A minibinder against a Bacillota polyketide cyclase / dehydrase and lipid transport protein

The starting design was a 67-residue minibinder with three helices, modelled with its second helix lying across a Bacillota protein of the polyketide cyclase / dehydrase and lipid transport family.

Target sequence: MATSTIQATFPCDIQKVWNMVTSLENISWRSDLCKIQVLTPTKFVEYTKEGYSTTFTITRTEPCQCWEFDMENNSIKGHWAGVFSYQNGKTTIIFTETVDAKKVLLKPFLKIYLKKQQLAYISDLKKALQN

Starting binder sequence: SEPGLPTTPGERVEHARLARELIGILRKITDDPREIWILEEAASNMSIPQLKAFIVKHRKLYARMQQ

Predicted starting complex, target first:
């Protein structure tokens, strides 16, 4: 099991940050995705530009406070939790991802992989939130 | 900046060479394209000392698999 946490702060209203992160329709800001397919109100599938799919099940939604989901594909399974807060004109997010590899070869690489993915996500989000 | 990641042109060249070497070894162990993609993403975010250690480890692993 590997856990990775990333924190970032944006000079944006919390509603703007929440809407960007949780939108399943506006995904053009994500550099890694081809599309999202919504299956149910709590279940969606992300497809990477390479065509790999991951299924997500939303487990908690507290607007502008917390968003959580489980995820699974052929290589990994895990949980993602996002916490949102606002202070002094800035929105802070804290995103925590906990993942298990389904295959032994992946295990020693998993935390490094997660950190790379989190850094890319935050870079994409910062660009998307620029006015 | 990330500690241990390359910061100079020379370090970036050595990093790329080591990452290719590690992935070359790992491709002998797995042919699953999703695993290879994950491994490539991880390697790009590894430090040079991490790459060197993982090359040694996985070269030994592959050698054992051939016996």
């Amino acid at each position: 099991m590997a856990t990775s946490t990333i924190q970032a702060t944006f000079p944006c209203d919390i509603q703007k940050v929440w809407n960007m992160v949780t939108s399943l329709e506006n995904i053009s800001w994500r550099s890694d995705l081809c599309k999202i397919q919504v299956l149910t109100p709590t279940k969606f599938v992300e497809y990477t530009k390479e065509g790999y799919s991951t299924t997500f099940t939303i487990t908690r939604t507290e607007p502008c406070q917390c968003w959580e989901f489980d995820m699974e594909n052929n290589s990994i399974k895990g949980h993602w939790a996002g916490v949102f807060s606002y202070q002094n004109g800035k929105t802070t997010i804290i995103f925590t991802e906990t993942v298990d590899a389904k295959k032994v070869l992946l295990k020693p690489f998993l935390k490094i992989y997660l950190k790379k993915q989190q850094l890319a996500y935050i870079s994409d989000l910062k660009k998307a939130l620029q006015n | 900046s990330e500690p241990g990641l390359p910061t100079t042109p020379g370090e970036r060249v050595e990093h790329a060479r080591l990452a290719r070497e590690l992935i070359g070894i790992l491709r002998k162990i797995t042919d699953d394209p999703r695993e290879i993609w994950i491994l490539e993403e991880a390697a790009s975010n590894m430090s040079i000392p991490q790459l060197k250690a993982f090359i040694v480890k996985h070269r030994k692993l592959y050698a054992r698999m051939q016996q």

In the middle of binder helix 2, Ile38, Leu39 and Ala42 met a largely hydrophobic surface formed by target Leu106, Phe109, Ile112 and Tyr113. The start of that helix lay by target Tyr52, Asn73 and Lys103, and its far end by target Lys116 and Gln117. Binder helices 1 and 3 added cover over target Leu105, Pro108 and Phe109. All structures and binding effects described here were computed, and would need confirming by experiment.

Candidate 1. The predicted outcome of I29M was a gain in binding to the target. Ile29, in binder helix 1, had rested against target Leu105, and Met29 kept the same partner, so the contacts alone did not explain the gain. A flexible, unbranched side chain may have fitted the leucine more comfortably. The mutation was carried forward, and this design became the running best.

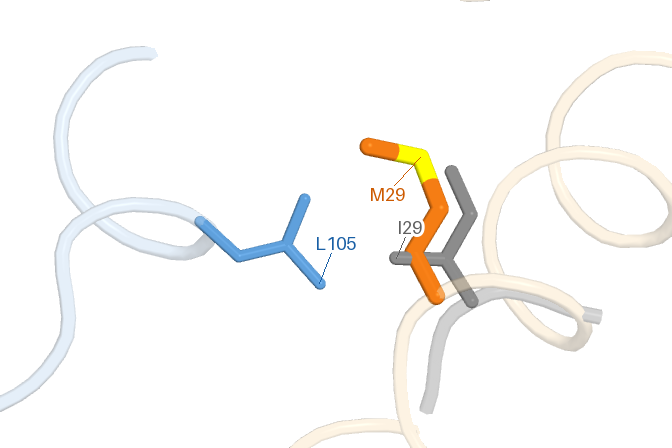
I29M beside target Leu105, with the old side chain in gray, the new one in orange and the target in blue. Each close-up shows one of several predicted models, with close polar atoms joined by dashes; the text follows the consensus of the predictions, so the two can differ.

Candidate 2. Predicted affinity following I38A turned out far lower than that of the running best. Binder Ile38 had reached from helix 2 to target Leu106 and Tyr113, whereas alanine only grazed target Tyr52. The hydrogen bonds from binder Pro33 and Arg34 to the target also disappeared. New contacts, including a hydrogen bond from binder Glu35 to target Ser75, apparently could not make up for the missing hydrophobic bulk.

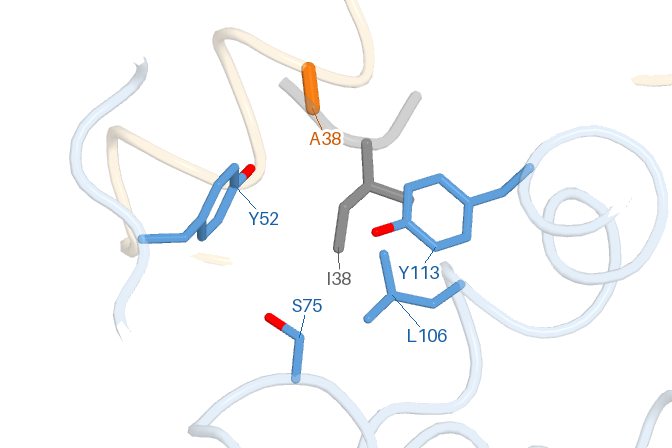
I38A with target Tyr52, Ser75, Leu106 and Tyr113.

Candidate 3. The L39V mutation was predicted to compromise affinity severely. Leu39 in binder helix 2 had spanned target Leu106 and Phe109, but valine reached only Phe109, while binder Leu26 picked up target Leu105. Valine is shorter than leucine and less suited to helices, and either property could have contributed.

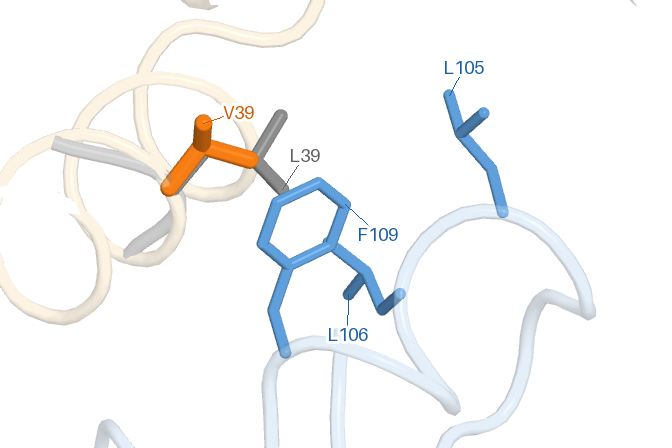
L39V with target Leu105, Leu106 and Phe109.

Candidate 4. The computed outcome of L26V was a large loss of binding. Both leucine and valine at this helix 1 position touched target Phe109, but the surroundings changed. Binder Leu22 gained contact with that ring, binder Glu35 and Glu41 formed new hydrogen bonds, and binder Ile38 lost target Leu106. The shorter side chain may have made the helices settle differently, at the expense of the central packing.

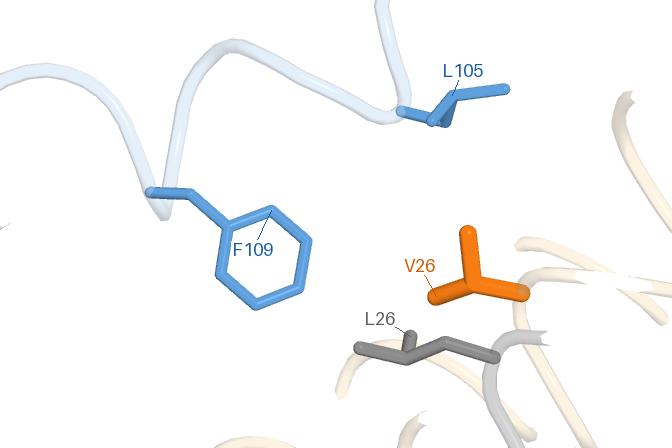
L26V with target Leu105 and Phe109.

Candidate 5. Modelled affinity following E40K turned out essentially unchanged. Although position 40 lay in binder helix 2, neither glutamate nor lysine made a lasting contact with the target, which probably explained why reversing the charge mattered so little. The running best kept Glu40.

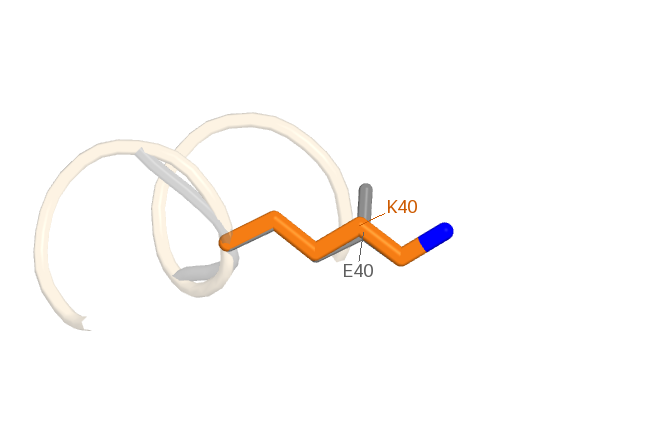
E40K, with no target residue near enough to be drawn.

Candidate 6. The W37N mutation was predicted to weaken affinity for the target. The broad ring system of Trp37, in binder helix 2, had lain against target Glu50, Tyr52 and Tyr113. Asparagine retained only Tyr52, and binder Arg34 lost its hydrogen bond to target Asn73. A small polar amide seemed unable to span the target's tyrosines as the indole had.

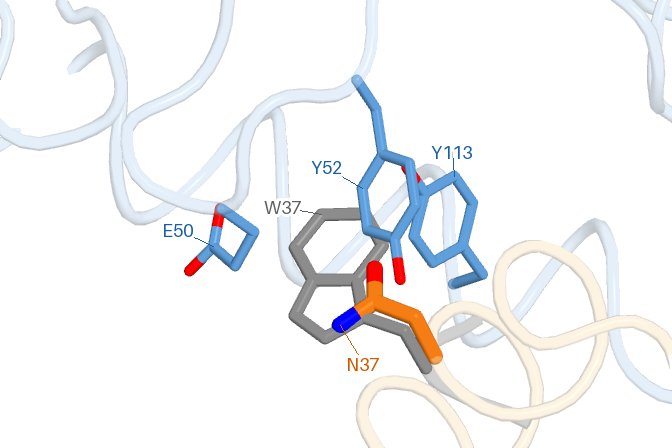
W37N with target Glu50, Tyr52 and Tyr113.

Candidate 7. The predicted outcome of M29Y was a large loss of binding. Tyrosine at this helix 1 position still met target Leu105, as methionine and isoleucine had, so the contacts offered no clear cause. One reading was that the site suited an adaptable aliphatic chain much better than a rigid ring with a polar tip. Binder Met29 stayed.

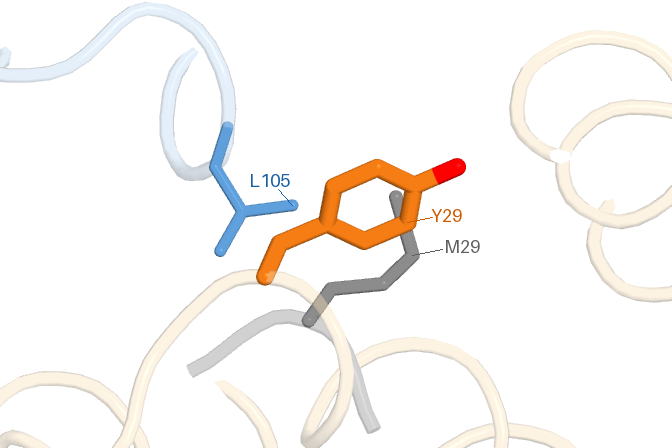
M29Y with target Leu105.

Candidate 8. Computed affinity following E35I turned out far lower. Glu35, early in binder helix 2, had lain along target Lys103 and Leu106 and formed a salt bridge with the lysine. With isoleucine the binder shifted on the target, and position 35 met target Tyr113 instead. Binder Met29 reached target Lys103 and Leu106, while binder Pro33 and Arg34 lost their hold on target Tyr52. This suggested that the glutamate helped keep helix 2 in register.

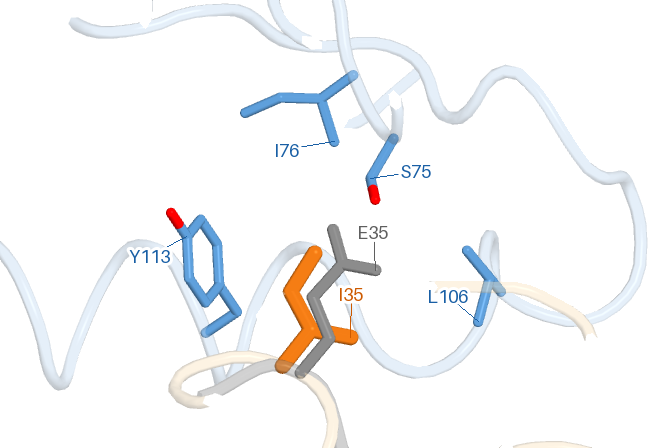
E35I, with the old binder overlaid on the new pose, near target Ser75, Ile76, Leu106 and Tyr113.

Candidate 9. The M46L mutation sharply reduced predicted affinity. Met46, in the binder loop after helix 2, had touched target Phe109 and Ile112, and leucine touched both as well. Farther away, however, binder Ile38 lost target Leu106. The branched leucine may have fitted less easily than methionine and nudged helix 2 out of its preferred seating.

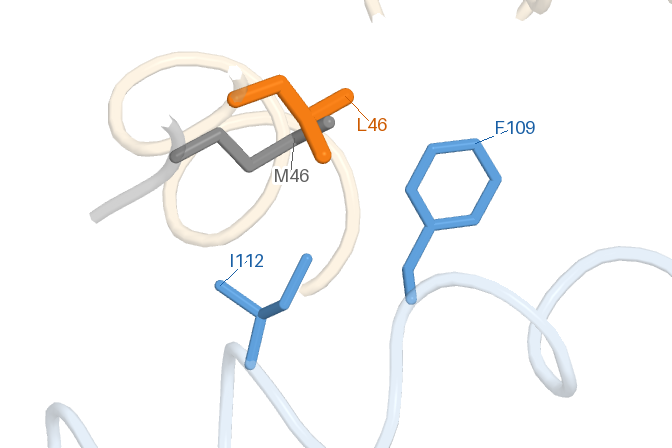
M46L with target Phe109 and Ile112.

Candidate 10. The modelled outcome of K57I was a loss of binding. Lys57 in binder helix 3 had only brushed target Pro108, and isoleucine made no persistent contact with the target. So small a difference did not readily explain the result, though a hydrophobic, beta-branched residue may have been a poor fit for this part of the helix.

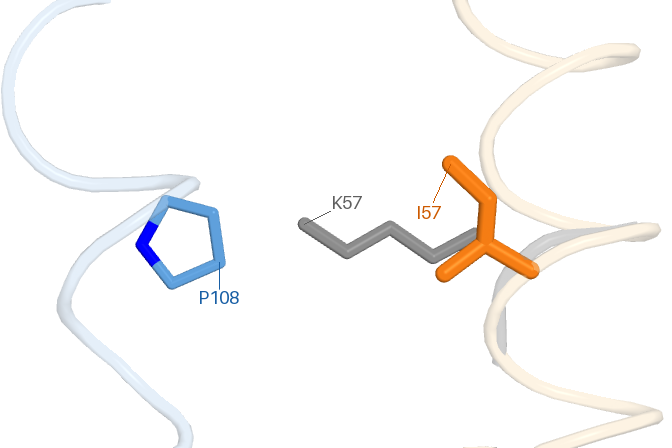
K57I with target Pro108.

Candidate 11. Predicted affinity following E35Y turned out lower. Binder Tyr35 kept contact with target Lys103 and Leu106 and added Leu105, but could not form the glutamate's salt bridge. Binder Thr30 lost target Leu105, and the Pro33 backbone hydrogen bond and Arg34 packing that had tied the binder to target Tyr52 were lost too. As with isoleucine, an uncharged replacement appeared to unsettle the start of helix 2.

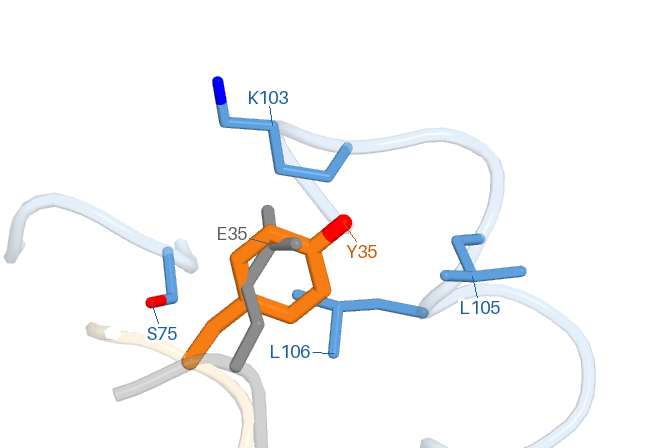
E35Y with target Ser75, Lys103, Leu105 and Leu106.

Candidate 12. The R34N mutation was predicted to spare affinity for the target. In the running best, Arg34 near the start of helix 2 lay against target Tyr52, Asn73 and Ser75, with hydrogen bonds to Asn73 and the backbone of Ser53. Asparagine kept the Tyr52 contact and bonded to target Ser75 instead. The exchange of polar partners seemed roughly even, and the mutation was not kept.

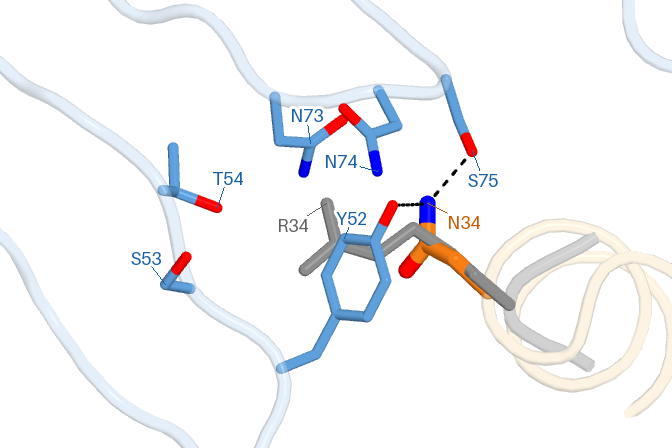
R34N with target Tyr52, Ser53, Asn73 and Ser75.

Candidate 13. The computed outcome of A42G was a large loss of binding. Ala42 in binder helix 2 had nestled among target Phe109, Ile112 and Tyr113, whereas glycine only skimmed Phe109 and Ile112. Binder Leu39 gained target Leu105, but binder Arg34 lost its hydrogen bonds to the target. Removing the methyl group probably left a gap in the interface and made the helix less stable.

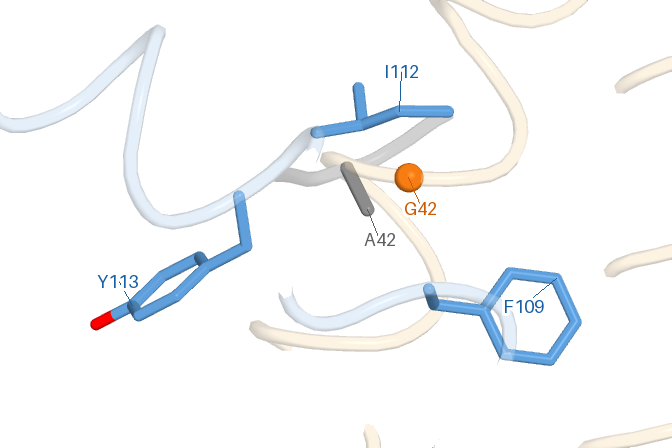
A42G with target Phe109, Ile112 and Tyr113.

Candidate 14. Modelled affinity following A42F turned out far lower. The binder could no longer be placed reliably on the target, so there were no new contacts to interpret. The space among target Phe109, Ile112 and Tyr113 that had held the alanine was probably too small for a phenyl ring. Together with the glycine result, this pointed to a narrow size requirement.

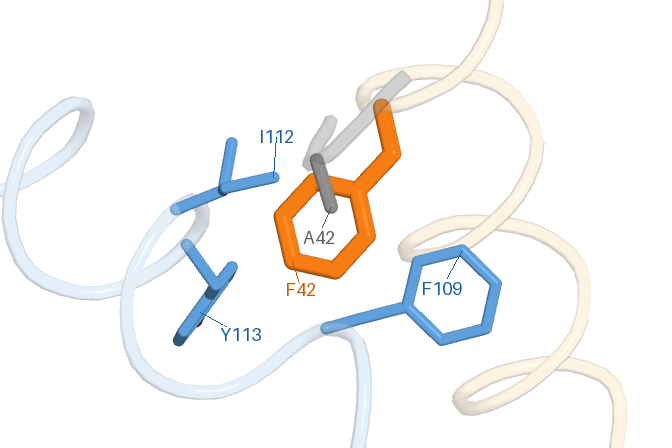
A42F with target Phe109, Ile112 and Tyr113.

Candidate 15. The R34K mutation compromised predicted affinity. Lysine preserved the positive charge and the contact with target Tyr52, but lost the arginine's hydrogen bonds to target Ser53 and Asn73. Unlike asparagine, it formed no substitute bond to target Ser75. Hydrogen-bond geometry therefore seemed to matter more than charge at binder position 34.

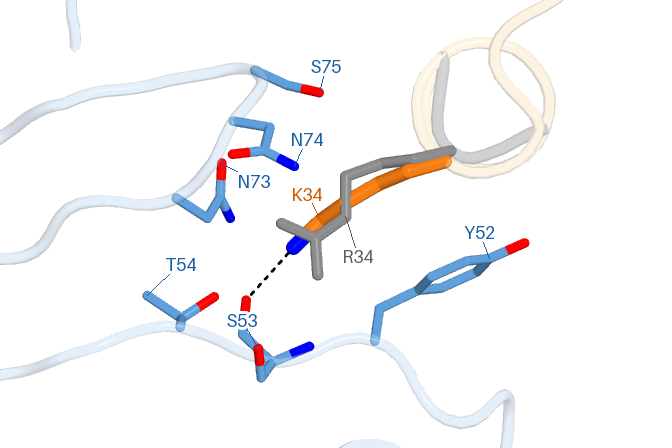
R34K with target Tyr52, Ser53, Asn73 and Ser75.

Candidate 16. The predicted outcome of E41L was a large loss of binding. Glu41 in binder helix 2 had rested against target Tyr113 and Lys116, with a salt bridge to Lys116 and a hydrogen bond to Gln117. Leucine touched Tyr113 and Gln117 but could make neither polar interaction. Binder Ser44 also lost its hydrogen bond to target Lys116, and binder Ala42 lost target Tyr113. A purely hydrophobic side chain appeared ill suited to this polar edge.

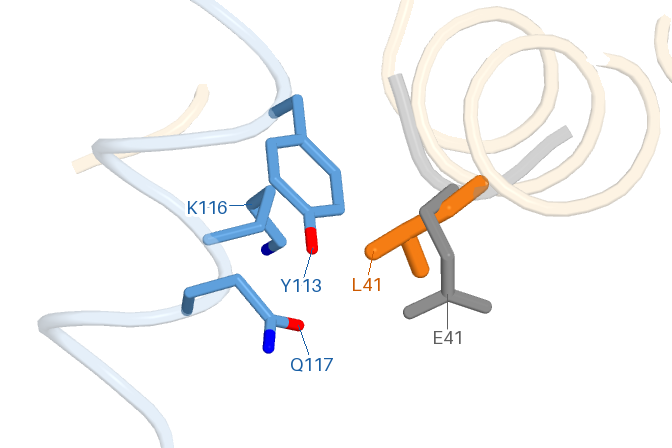
E41L with target Tyr113, Lys116 and Gln117.

Candidate 17. Computed affinity following R34Q turned out higher. Glutamine gave up the arginine's bonds to target Ser53 and Asn73, but lay against target Tyr52 and Ser75 and formed a hydrogen bond to the serine. Binder Leu39 also gained target Leu105. Being one methylene longer than asparagine may have let glutamine combine the Ser75 bond with closer packing. The mutation joined I29M in the running best.

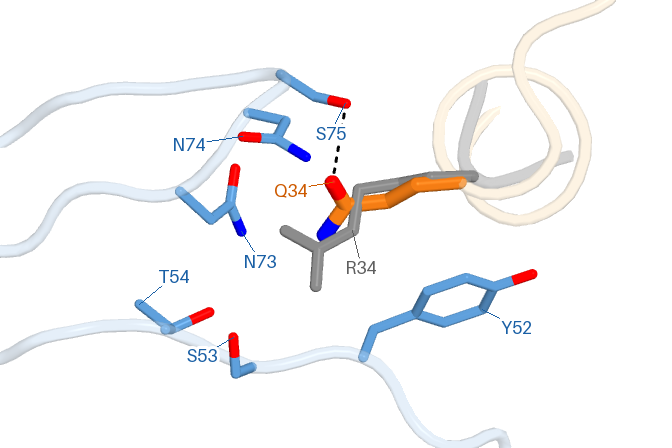
R34Q with target Tyr52, Ser53, Asn73 and Ser75.

Candidate 18. The P33E mutation left predicted affinity about level with the new running best. Pro33, at the start of binder helix 2, had leaned on target Tyr52 and made a backbone hydrogen bond to it, whereas glutamate made only a glancing contact. Those interactions were perhaps minor, or were offset by the favorable placement of a negative charge at a helix N-terminus. The running best kept Pro33.

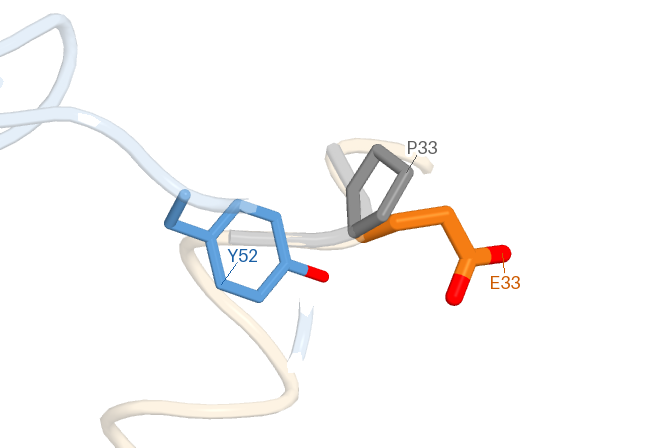
P33E with target Tyr52.

Candidate 19. The modelled outcome of E41Q was no real change in binding. Binder Gln41 stayed against target Tyr113 and Lys116, without the glutamate's salt bridge to Lys116 or its hydrogen bond to target Gln117. Those bonds therefore seemed dispensable, and the cost of leucine more likely came from its shape or lack of polarity beside the lysine. The mutation was not carried forward.

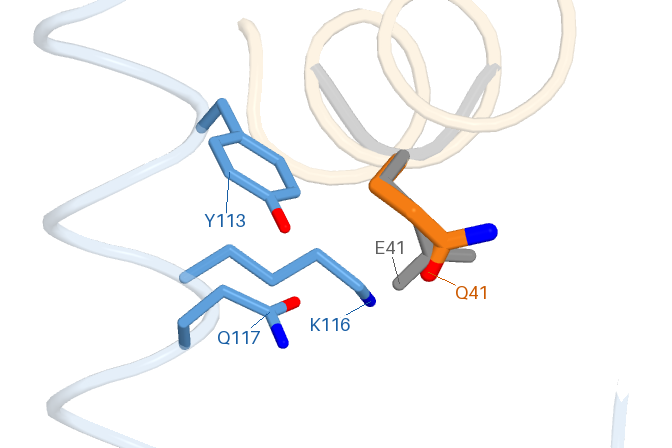
E41Q with target Tyr113, Lys116 and Gln117.

The best design overall was candidate 17, I29M+R34Q. It was predicted to bind far better than the starting design, and its interface was modelled with confidence.

Final binder sequence: SEPGLPTTPGERVEHARLARELIGILRKMTDDPQEIWILEEAASNMSIPQLKAFIVKHRKLYARMQQ

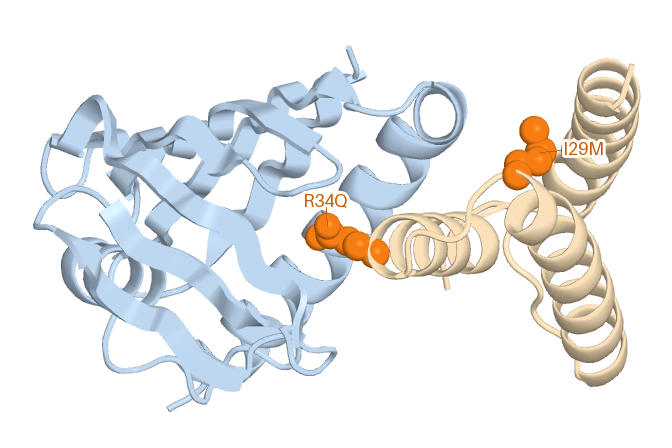
The whole final complex, with the target in pale blue, the binder in pale orange and the I29M+R34Q side chains as orange spheres.

The predictions favored a closely fitted hydrophobic face over target Leu105, Leu106, Phe109, Ile112 and Tyr113. On binder helix 2, this meant a broad aromatic at position 37, full-sized aliphatic chains at 38 and 39, and alanine at 42, where both glycine and phenylalanine were costly. Around that helix, they favored leucine at binder position 26 and flexible methionines at 29 and 46. Even conservative changes such as L26V, L39V and M46L brought large predicted losses, so shape appeared to count as well as hydrophobicity.

At the edges, the predictions favored polar binder side chains of suitable reach: glutamine at 34 to bond with target Ser75, glutamate at 35 beside target Lys103, and glutamate or glutamine at 41 beside target Lys116. Binder positions 33 and 40 tolerated the changes tried. The changes to avoid, by these estimates, were shrinking the central side chains, adding rings at 29 or 42, placing lysine at 34, and putting hydrophobic residues at 35, 41 or 57.